User: A methionine sits at the end of a helix in the site I want to bind, on the T6SS immunity protein Tdi1 domain-containing protein from Sinomonas albida.

The target sequence is: MKMFGRKRAGIPASLYFLFDGAVPLEDGDGVKVGDAFTHAIGYSALGHVFVVNESSMEFGVYHPFKAASKNYGPFDSVQAFQAAVLEDEGFRVFVLEPDLQAQVVGRLGQLGDGEVFYPVPYPFVGGSGEPQTYDKGKFWTFLQVVDAMQG

My starting 92-residue minibinder is: MTIEELLKKFEKKLDELDKKVESGEVEFDPEEYYEKQKKRMEEMGLEFNFEVSEEDRKKVLRAVYAVAGEVSEKTQAEMFQVLMKKLEKENQ

Co-folded model of the target and the binder:
């Protein structure tokens, strides 16, 4: 049975989560994308926000610690964006960072609903980003706190 | 960032806290929470002296407390320190 996974080879962690339906972005969410994107469609376990402009069907990824987003262009659906971008090996390695996530999961356990991992302190206030500095908390609150701390 | 901008950023969370305090679900004591943050900051090696009014300090503490159940204790202390420093700098 698969399970398992003996000790550390470890149980695979979910690297990201997609919402059941797109969630409108509101002032105060801490997602600083202006008019370029209108909805969130999910998030990574490390707190990146997957966003879409529902008029243009352009998809992007918001990086809270940089207060910046990258536009990946139009896709026919969330599933098309997922297949082309979220499952791309380059994106997986450099954005989702599965090895980092596995180490953090090993210490903190799997994320619950609406939770993300984040380093303490945050990188923009001098945090090292090392796996042992990570903690977890609620995704939407994390975005607000990061926004407030960045100014 | 002004104290008014801070309070607006957390308006929904502060409203939720107010409802919980009104119903008796939680009790918020700003002096007790301040001492808790001082202890946490001391343990983390963070500076905790700020030239900010007692009134504004209590408002920052209230904002941190409003999200406390959804962030780690270390994040609470970091948030408090960073927001106090931003407020101190704004008043210069």
């Amino acid at each position: 049975m698969k399970m398992f996974g003996r000790k550390r080879a470890g149980i695979p962690a979910s690297l990201y989560f997609l919402f059941d339906g797109a969630v409108p972005l509101e002032d105060g969410d801490g997602v600083k994308v202006g008019d370029a994107f209108t909805h969130a469609i999910g998030y990574s376990a490390l707190g990146h926000v997957f966003v879409v402009n529902e008029s243009s069907m352009e998809f992007g990824v918001y990086h809270p610690f940089k207060a910046a987003s990258k536009n990946y262009g139009p896709f026919d659906s969330v599933q098309a964006f997922q297949a082309a971008v979220l499952e791309d090996e380059g994106f997986r390695v450099f954005v989702l960072e599965p090895d980092l996530q596995a180490q953090v999961v090993g210490r903190l356990g799997q994320l619950g609903d609406g939770e993300v991992f984040y380093p303490v302190p945050y990188p923009f206030v001098g945090g090292s980003g090392e796996p042992q500095t990570y903690d977890k908390g609620k995704f939407w609150t994390f975005l607000q706190v990061v926004d407030a701390m960045q100014g | 960032m002004t104290i008014e901008e801070l309070l607006k950023k957390f308006e929904k969370k502060l409203d939720e806290l107010d409802k919980k305090v009104e119903s008796g679900e939680v009790e918020f004591d700003p002096e007790e929470y301040y001492e808790k943050q001082k202890k946490r900051m001391e343990e983390m090696g963070l500076e905790f002296n700020f030239e900010v009014s007692e009134e504004d300090r209590k408002k920052v503490l209230r904002a941190v407390y409003a999200v406390a159940g959804e962030v780690s204790e270390k994040t609470q202390a970091e948030m408090f320190q960073v927001l106090m420093k931003k407020l101190e700098k704004e008043n210069q």

How do they meet?

Advisor: The binder's helices 1 and 4 lie against the target helix bearing that methionine, Met149, while a binder loop meets the strand at Asp135 and Lys138. All structures here are computed, and every verdict on binding is a prediction from a modelled interface, not a measurement.

User: What does Thr75Ser + Met79Lys do in the binder's helix 4?

Advisor: It is predicted to diminish binding greatly, with no reliable pose emerging. Met79 originally rests on the target's Val145 and Met149, while Thr75 only grazes the surface. A charge on that greasy patch is probably costly, though neither substitution is tested alone. The starting design remains the incumbent.

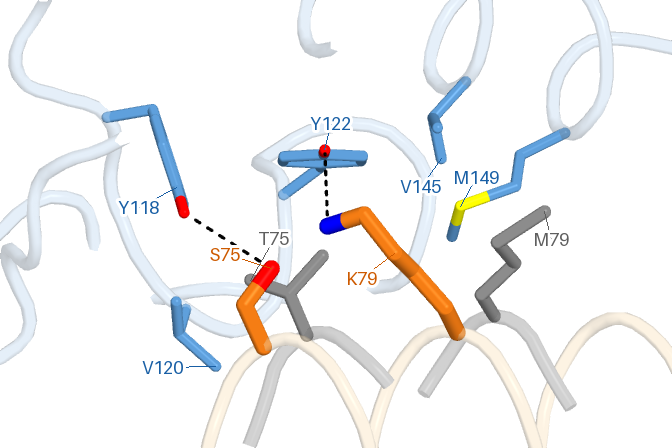
Thr75Ser + Met79Lys near the target's Tyr118, Val145 and Met149, with old side chains gray, new ones orange and target residues blue. Dashes in these pictures mark polar contacts in a single prediction; a bond that most other predictions lack is treated as absent in the text.

User: And Lys74Arg, in the same helix?

Advisor: The modelled interaction gets stronger. Lysine merely brushes the target's Val120. Arginine packs against it, hydrogen-bonds to the backbone of Val120 and Thr133, and forms a salt bridge with Asp135. Its broad guanidinium group can serve several acceptors at once, which likely explains the gain. This becomes the incumbent.

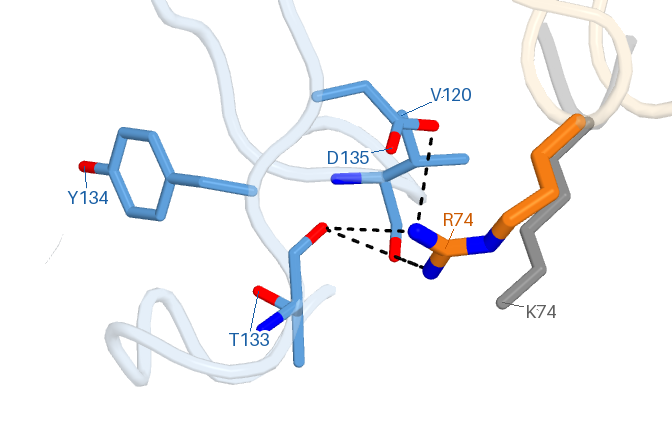
Lys74Arg beside the target's Val120, Thr133 and Asp135.

User: What about Phe48Tyr + Glu78Trp?

Advisor: That is a better predicted binder, and both substitutions carry forward. In helix 4, Glu78 packs only against the target's Pro121, whereas tryptophan covers Val120, Pro121, Tyr122 and Met149. A large ring plausibly suits this nonpolar surface. Loop position 48 makes no lasting target contact either way, but this round cannot separate the two effects.

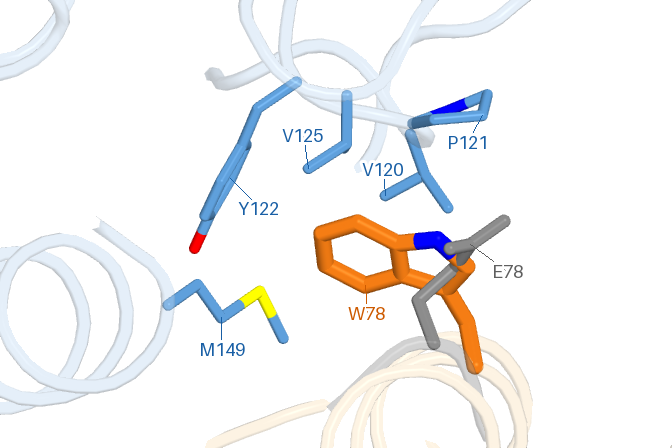
Glu78Trp with the target's Val120, Pro121, Tyr122 and Met149.

User: How does Glu70Pro fare, in the loop before helix 4?

Advisor: It is predicted to destabilize the complex severely, and the binder finds no dependable placement. Glu70 packs against the target's Lys138 and Thr141, with a backbone-to-backbone hydrogen bond to the former and another hydrogen bond to the latter. Proline lacks an amide hydrogen and restricts the backbone, so it may disrupt this pairing. The incumbent stays.

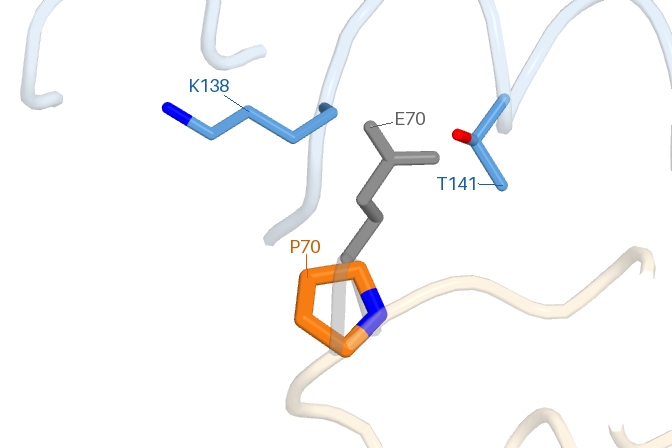
Glu70Pro next to the target's Lys138 and Thr141.

User: And Met1Trp, at the binder's N terminus?

Advisor: This is a poorer predicted binder and is dropped. Methionine hardly reaches the target's Ala148. Tryptophan settles on Gly151, but the binder's Lys86 loses its packing and backbone hydrogen bond at Met149. The new contact may not repay that loss.

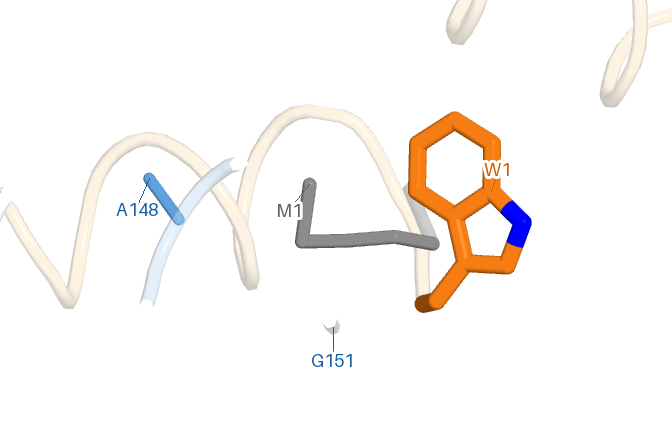
Met1Trp near the target's Ala148 and Gly151.

User: What happens with Glu70Phe + Lys86Arg?

Advisor: The modelled interaction gets much weaker, so neither is kept. Arg86, in helix 4, reproduces lysine's contacts with the target's Met149. Phe70 keeps the packing and the backbone bond to Lys138 but loses the hydrogen bond to Thr141. That loss is a suspect, although the contacts barely account for so large a drop.

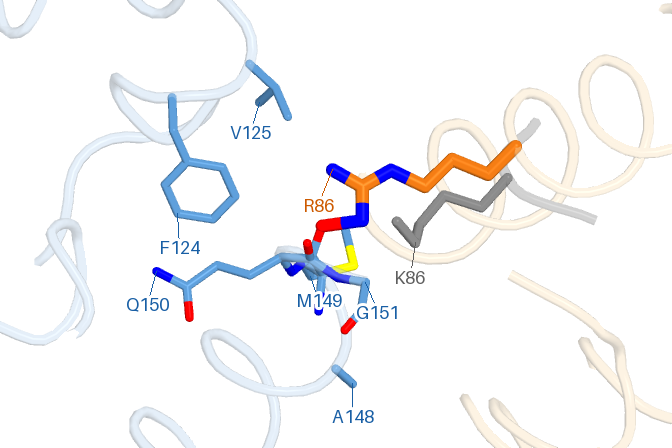
Lys86Arg near the target's Met149, Gln150 and Gly151.

User: And Glu70Pro + Arg74Ala?

Advisor: The pair is predicted to diminish binding sharply and is discarded. Pro70 has no lasting hold on the target's Lys138 or Thr141. Ala74 only skims Val120, giving up arginine's bonds to the target backbone. Proline alone already causes a large predicted loss, so alanine's share is unclear.

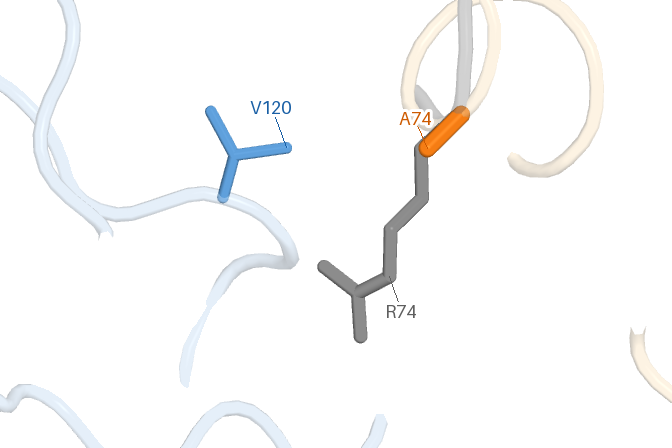
Arg74Ala by the target's Val120, with the old binder laid onto the new pose.

User: What about Arg74Ile on its own?

Advisor: It is predicted to destabilize the complex, so arginine stays. Isoleucine still packs on the target's Val120, but its side chain cannot hydrogen-bond to the backbone there or at Thr133. The binder's Lys9 and Val67 also lose packing. Nonpolar contact alone seems insufficient at position 74.

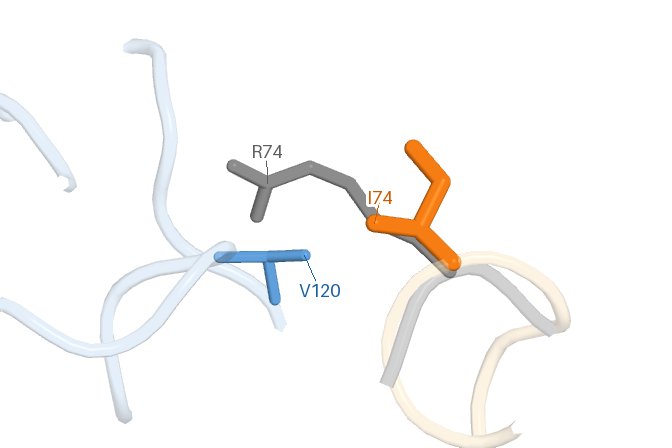
Arg74Ile by the target's Val120, with the old binder laid onto the new pose.

User: How does Lys13Phe do in helix 1?

Advisor: It makes a far poorer predicted binder and is not retained. Lysine touches the target's Thr141 and Gln144 only lightly here, and phenylalanine packs on both, while the binder's Lys9 slips off Asp147. A ring may suit these polar neighbors badly, but the contacts do not explain the size of the loss.

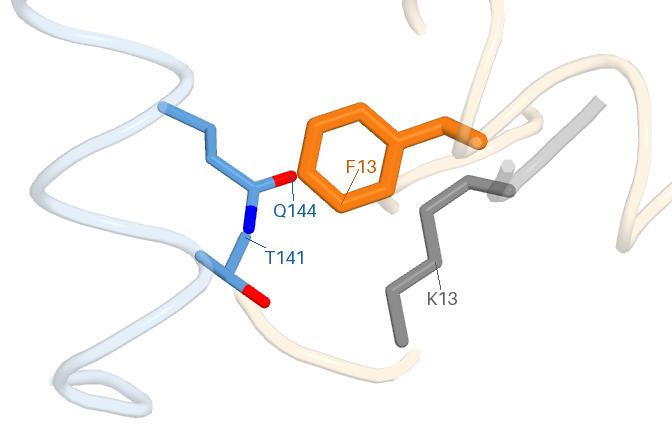
Lys13Phe beside the target's Thr141 and Gln144.

User: And Val67Ala + Val82Tyr, in helices 3 and 4?

Advisor: Together they are predicted to destabilize the complex markedly. Ala67 gives up valine's packing on the target's Thr141, while Tyr82 keeps Met149 and adds Val125. The binder's Glu70 also loses its backbone bond and packing with Lys138. Either substitution might unseat that loop, and the incumbent stands.

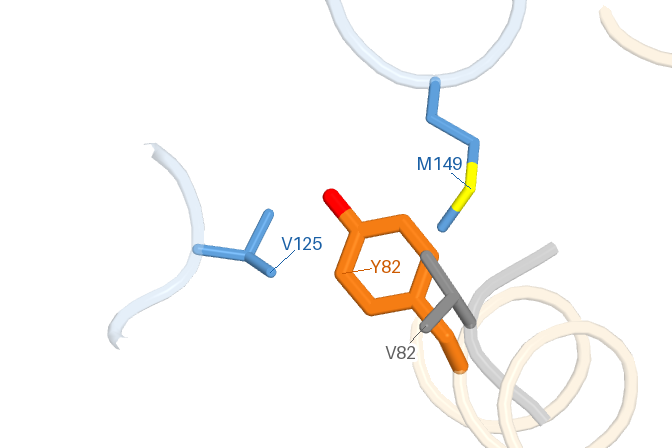
Val82Tyr with the target's Val125 and Met149.

User: What does Thr75Gln do?

Advisor: It is predicted to boost binding and gives a new incumbent. Threonine packs on the target's Tyr118 and hydrogen-bonds to Tyr118 and Asp135. Glutamine trades those bonds for one to Tyr122 and packs across Tyr118, Val120 and Tyr122. The binder's Ser72 regains contacts with Tyr118 and Asp135, though Trp78 leaves Tyr122 and Met149. Greater reach with a polar tip appears to suit this tyrosine-lined patch.

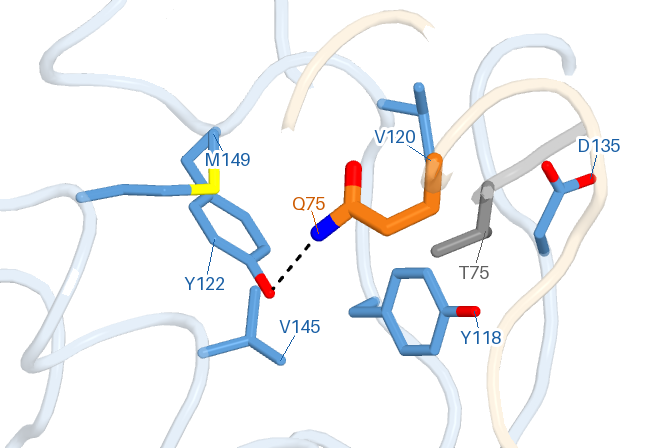
Thr75Gln among the target's Tyr118, Val120, Tyr122 and Asp135.

User: And Lys13Asn + Gln75Ile?

Advisor: The modelled interaction weakens, and both are set aside. Ile75 packs on the same target residues as glutamine but cannot hydrogen-bond to Tyr122. Asn13 bonds to Gln144, whereas lysine in the incumbent bonds to Thr141. Either change could be responsible.

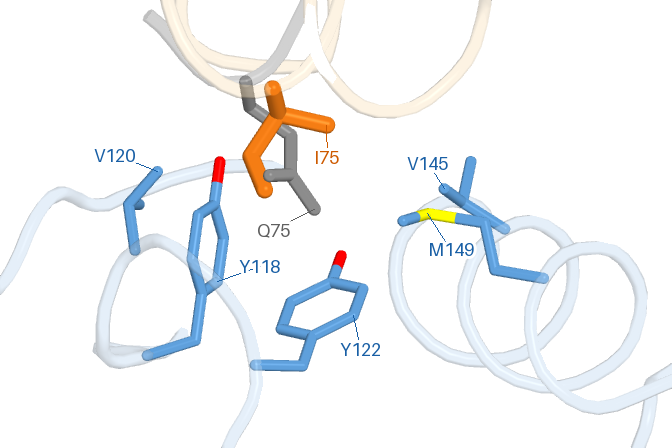
Gln75Ile among the target's Tyr118, Val120 and Tyr122.

User: What about Phe10Ala + Gln75Thr?

Advisor: Predicted binding is greatly diminished, so the incumbent holds. In helix 1, alanine loses phenylalanine's packing on the target's Val145 and Ala148. Thr75 returns to bonding with Tyr118 and Asp135, giving up Val120 and Tyr122. Reversing the glutamine substitution should cost something, and the missing ring probably deepens the loss.

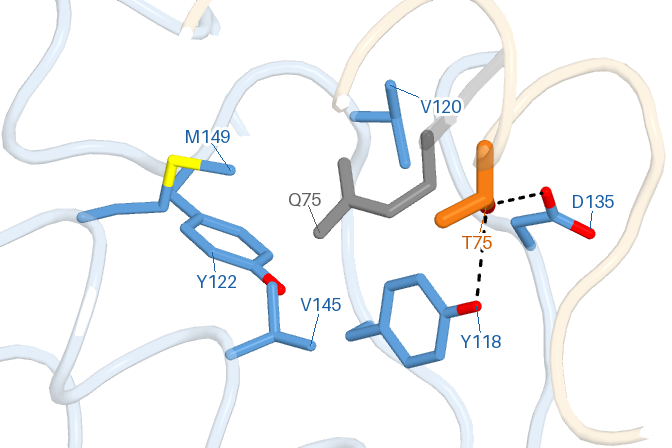
Gln75Thr near the target's Tyr118, Tyr122 and Asp135.

User: How does Leu83Met fare in helix 4?

Advisor: It is a much poorer predicted binder, so leucine stays. Leucine sits on the target's Ala148, while methionine moves to Met149. The binder's Met79 loses Met149, Phe10 loses Val145, and Lys9 loses its backbone bond to Gln144. Leucine's branched shape may help seat both binder helices.

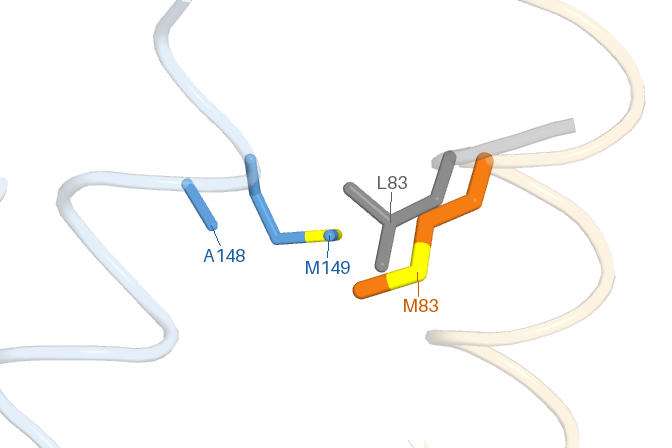
Leu83Met beside the target's Ala148 and Met149.

User: And Arg74Tyr + Trp78Phe?

Advisor: The modelled interaction gets far weaker, and neither carries forward. Tyr74 only grazes the target's Asp135, losing the salt bridge, the backbone bonds and the packing on Val120. Phe78 keeps Pro121 and Val125 but exchanges Val120 for Met149. Losing arginine probably matters, as it does with isoleucine, but phenylalanine's effect is not isolated.

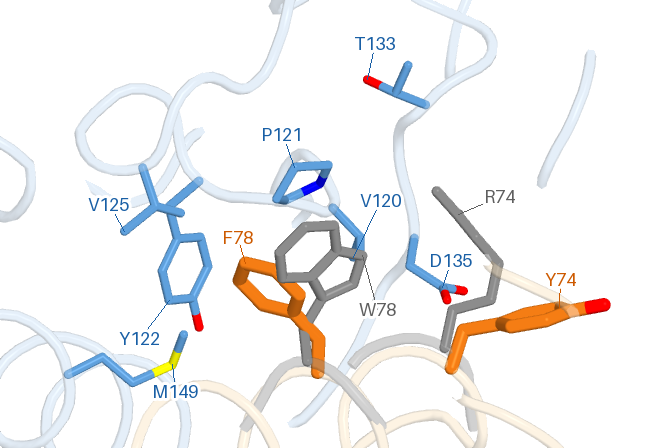
Arg74Tyr + Trp78Phe near the target's Val120, Pro121, Thr133 and Asp135.

User: Which design is best overall?

Advisor: The incumbent, carrying Phe48Tyr + Lys74Arg + Thr75Gln + Glu78Trp, is a far better predicted binder than the start, with a confidently modelled interface.

Its sequence is: MTIEELLKKFEKKLDELDKKVESGEVEFDPEEYYEKQKKRMEEMGLEYNFEVSEEDRKKVLRAVYAVAGEVSERQQAWMFQVLMKKLEKENQ

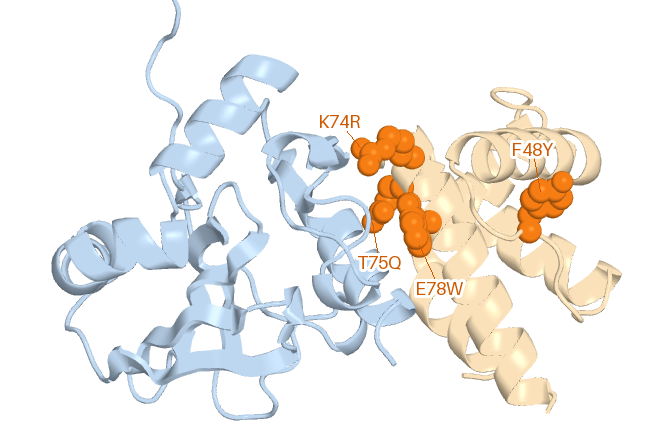
The final complex, with the target pale blue, the binder pale orange and side chains that differ from the start as orange spheres.

User: What does this target want from a binder?

Advisor: The predictions favor nonpolar packing framed by well-placed hydrogen bonds. The binder's Phe10, Met79, Val82 and Leu83 cover the target's Val145, Ala148 and Met149. Trp78 extends that cover to Val120, Pro121 and Val125, though its benefit is seen only alongside Tyr48.

At the polar positions, they favor Arg74 for the target's Asp135 and exposed backbone, Gln75 for Tyr122, and Glu70, supported by Val67, for Lys138 and Thr141. The binder's Lys9 and Lys12 pair with the target's Asp147 and Glu26.

They disfavor proline at binder position 70, isoleucine at 74, methionine at 83 and large rings at 1 or 13. Paired substitutions also caution, less firmly, against charging position 79 or shrinking 10 and 67.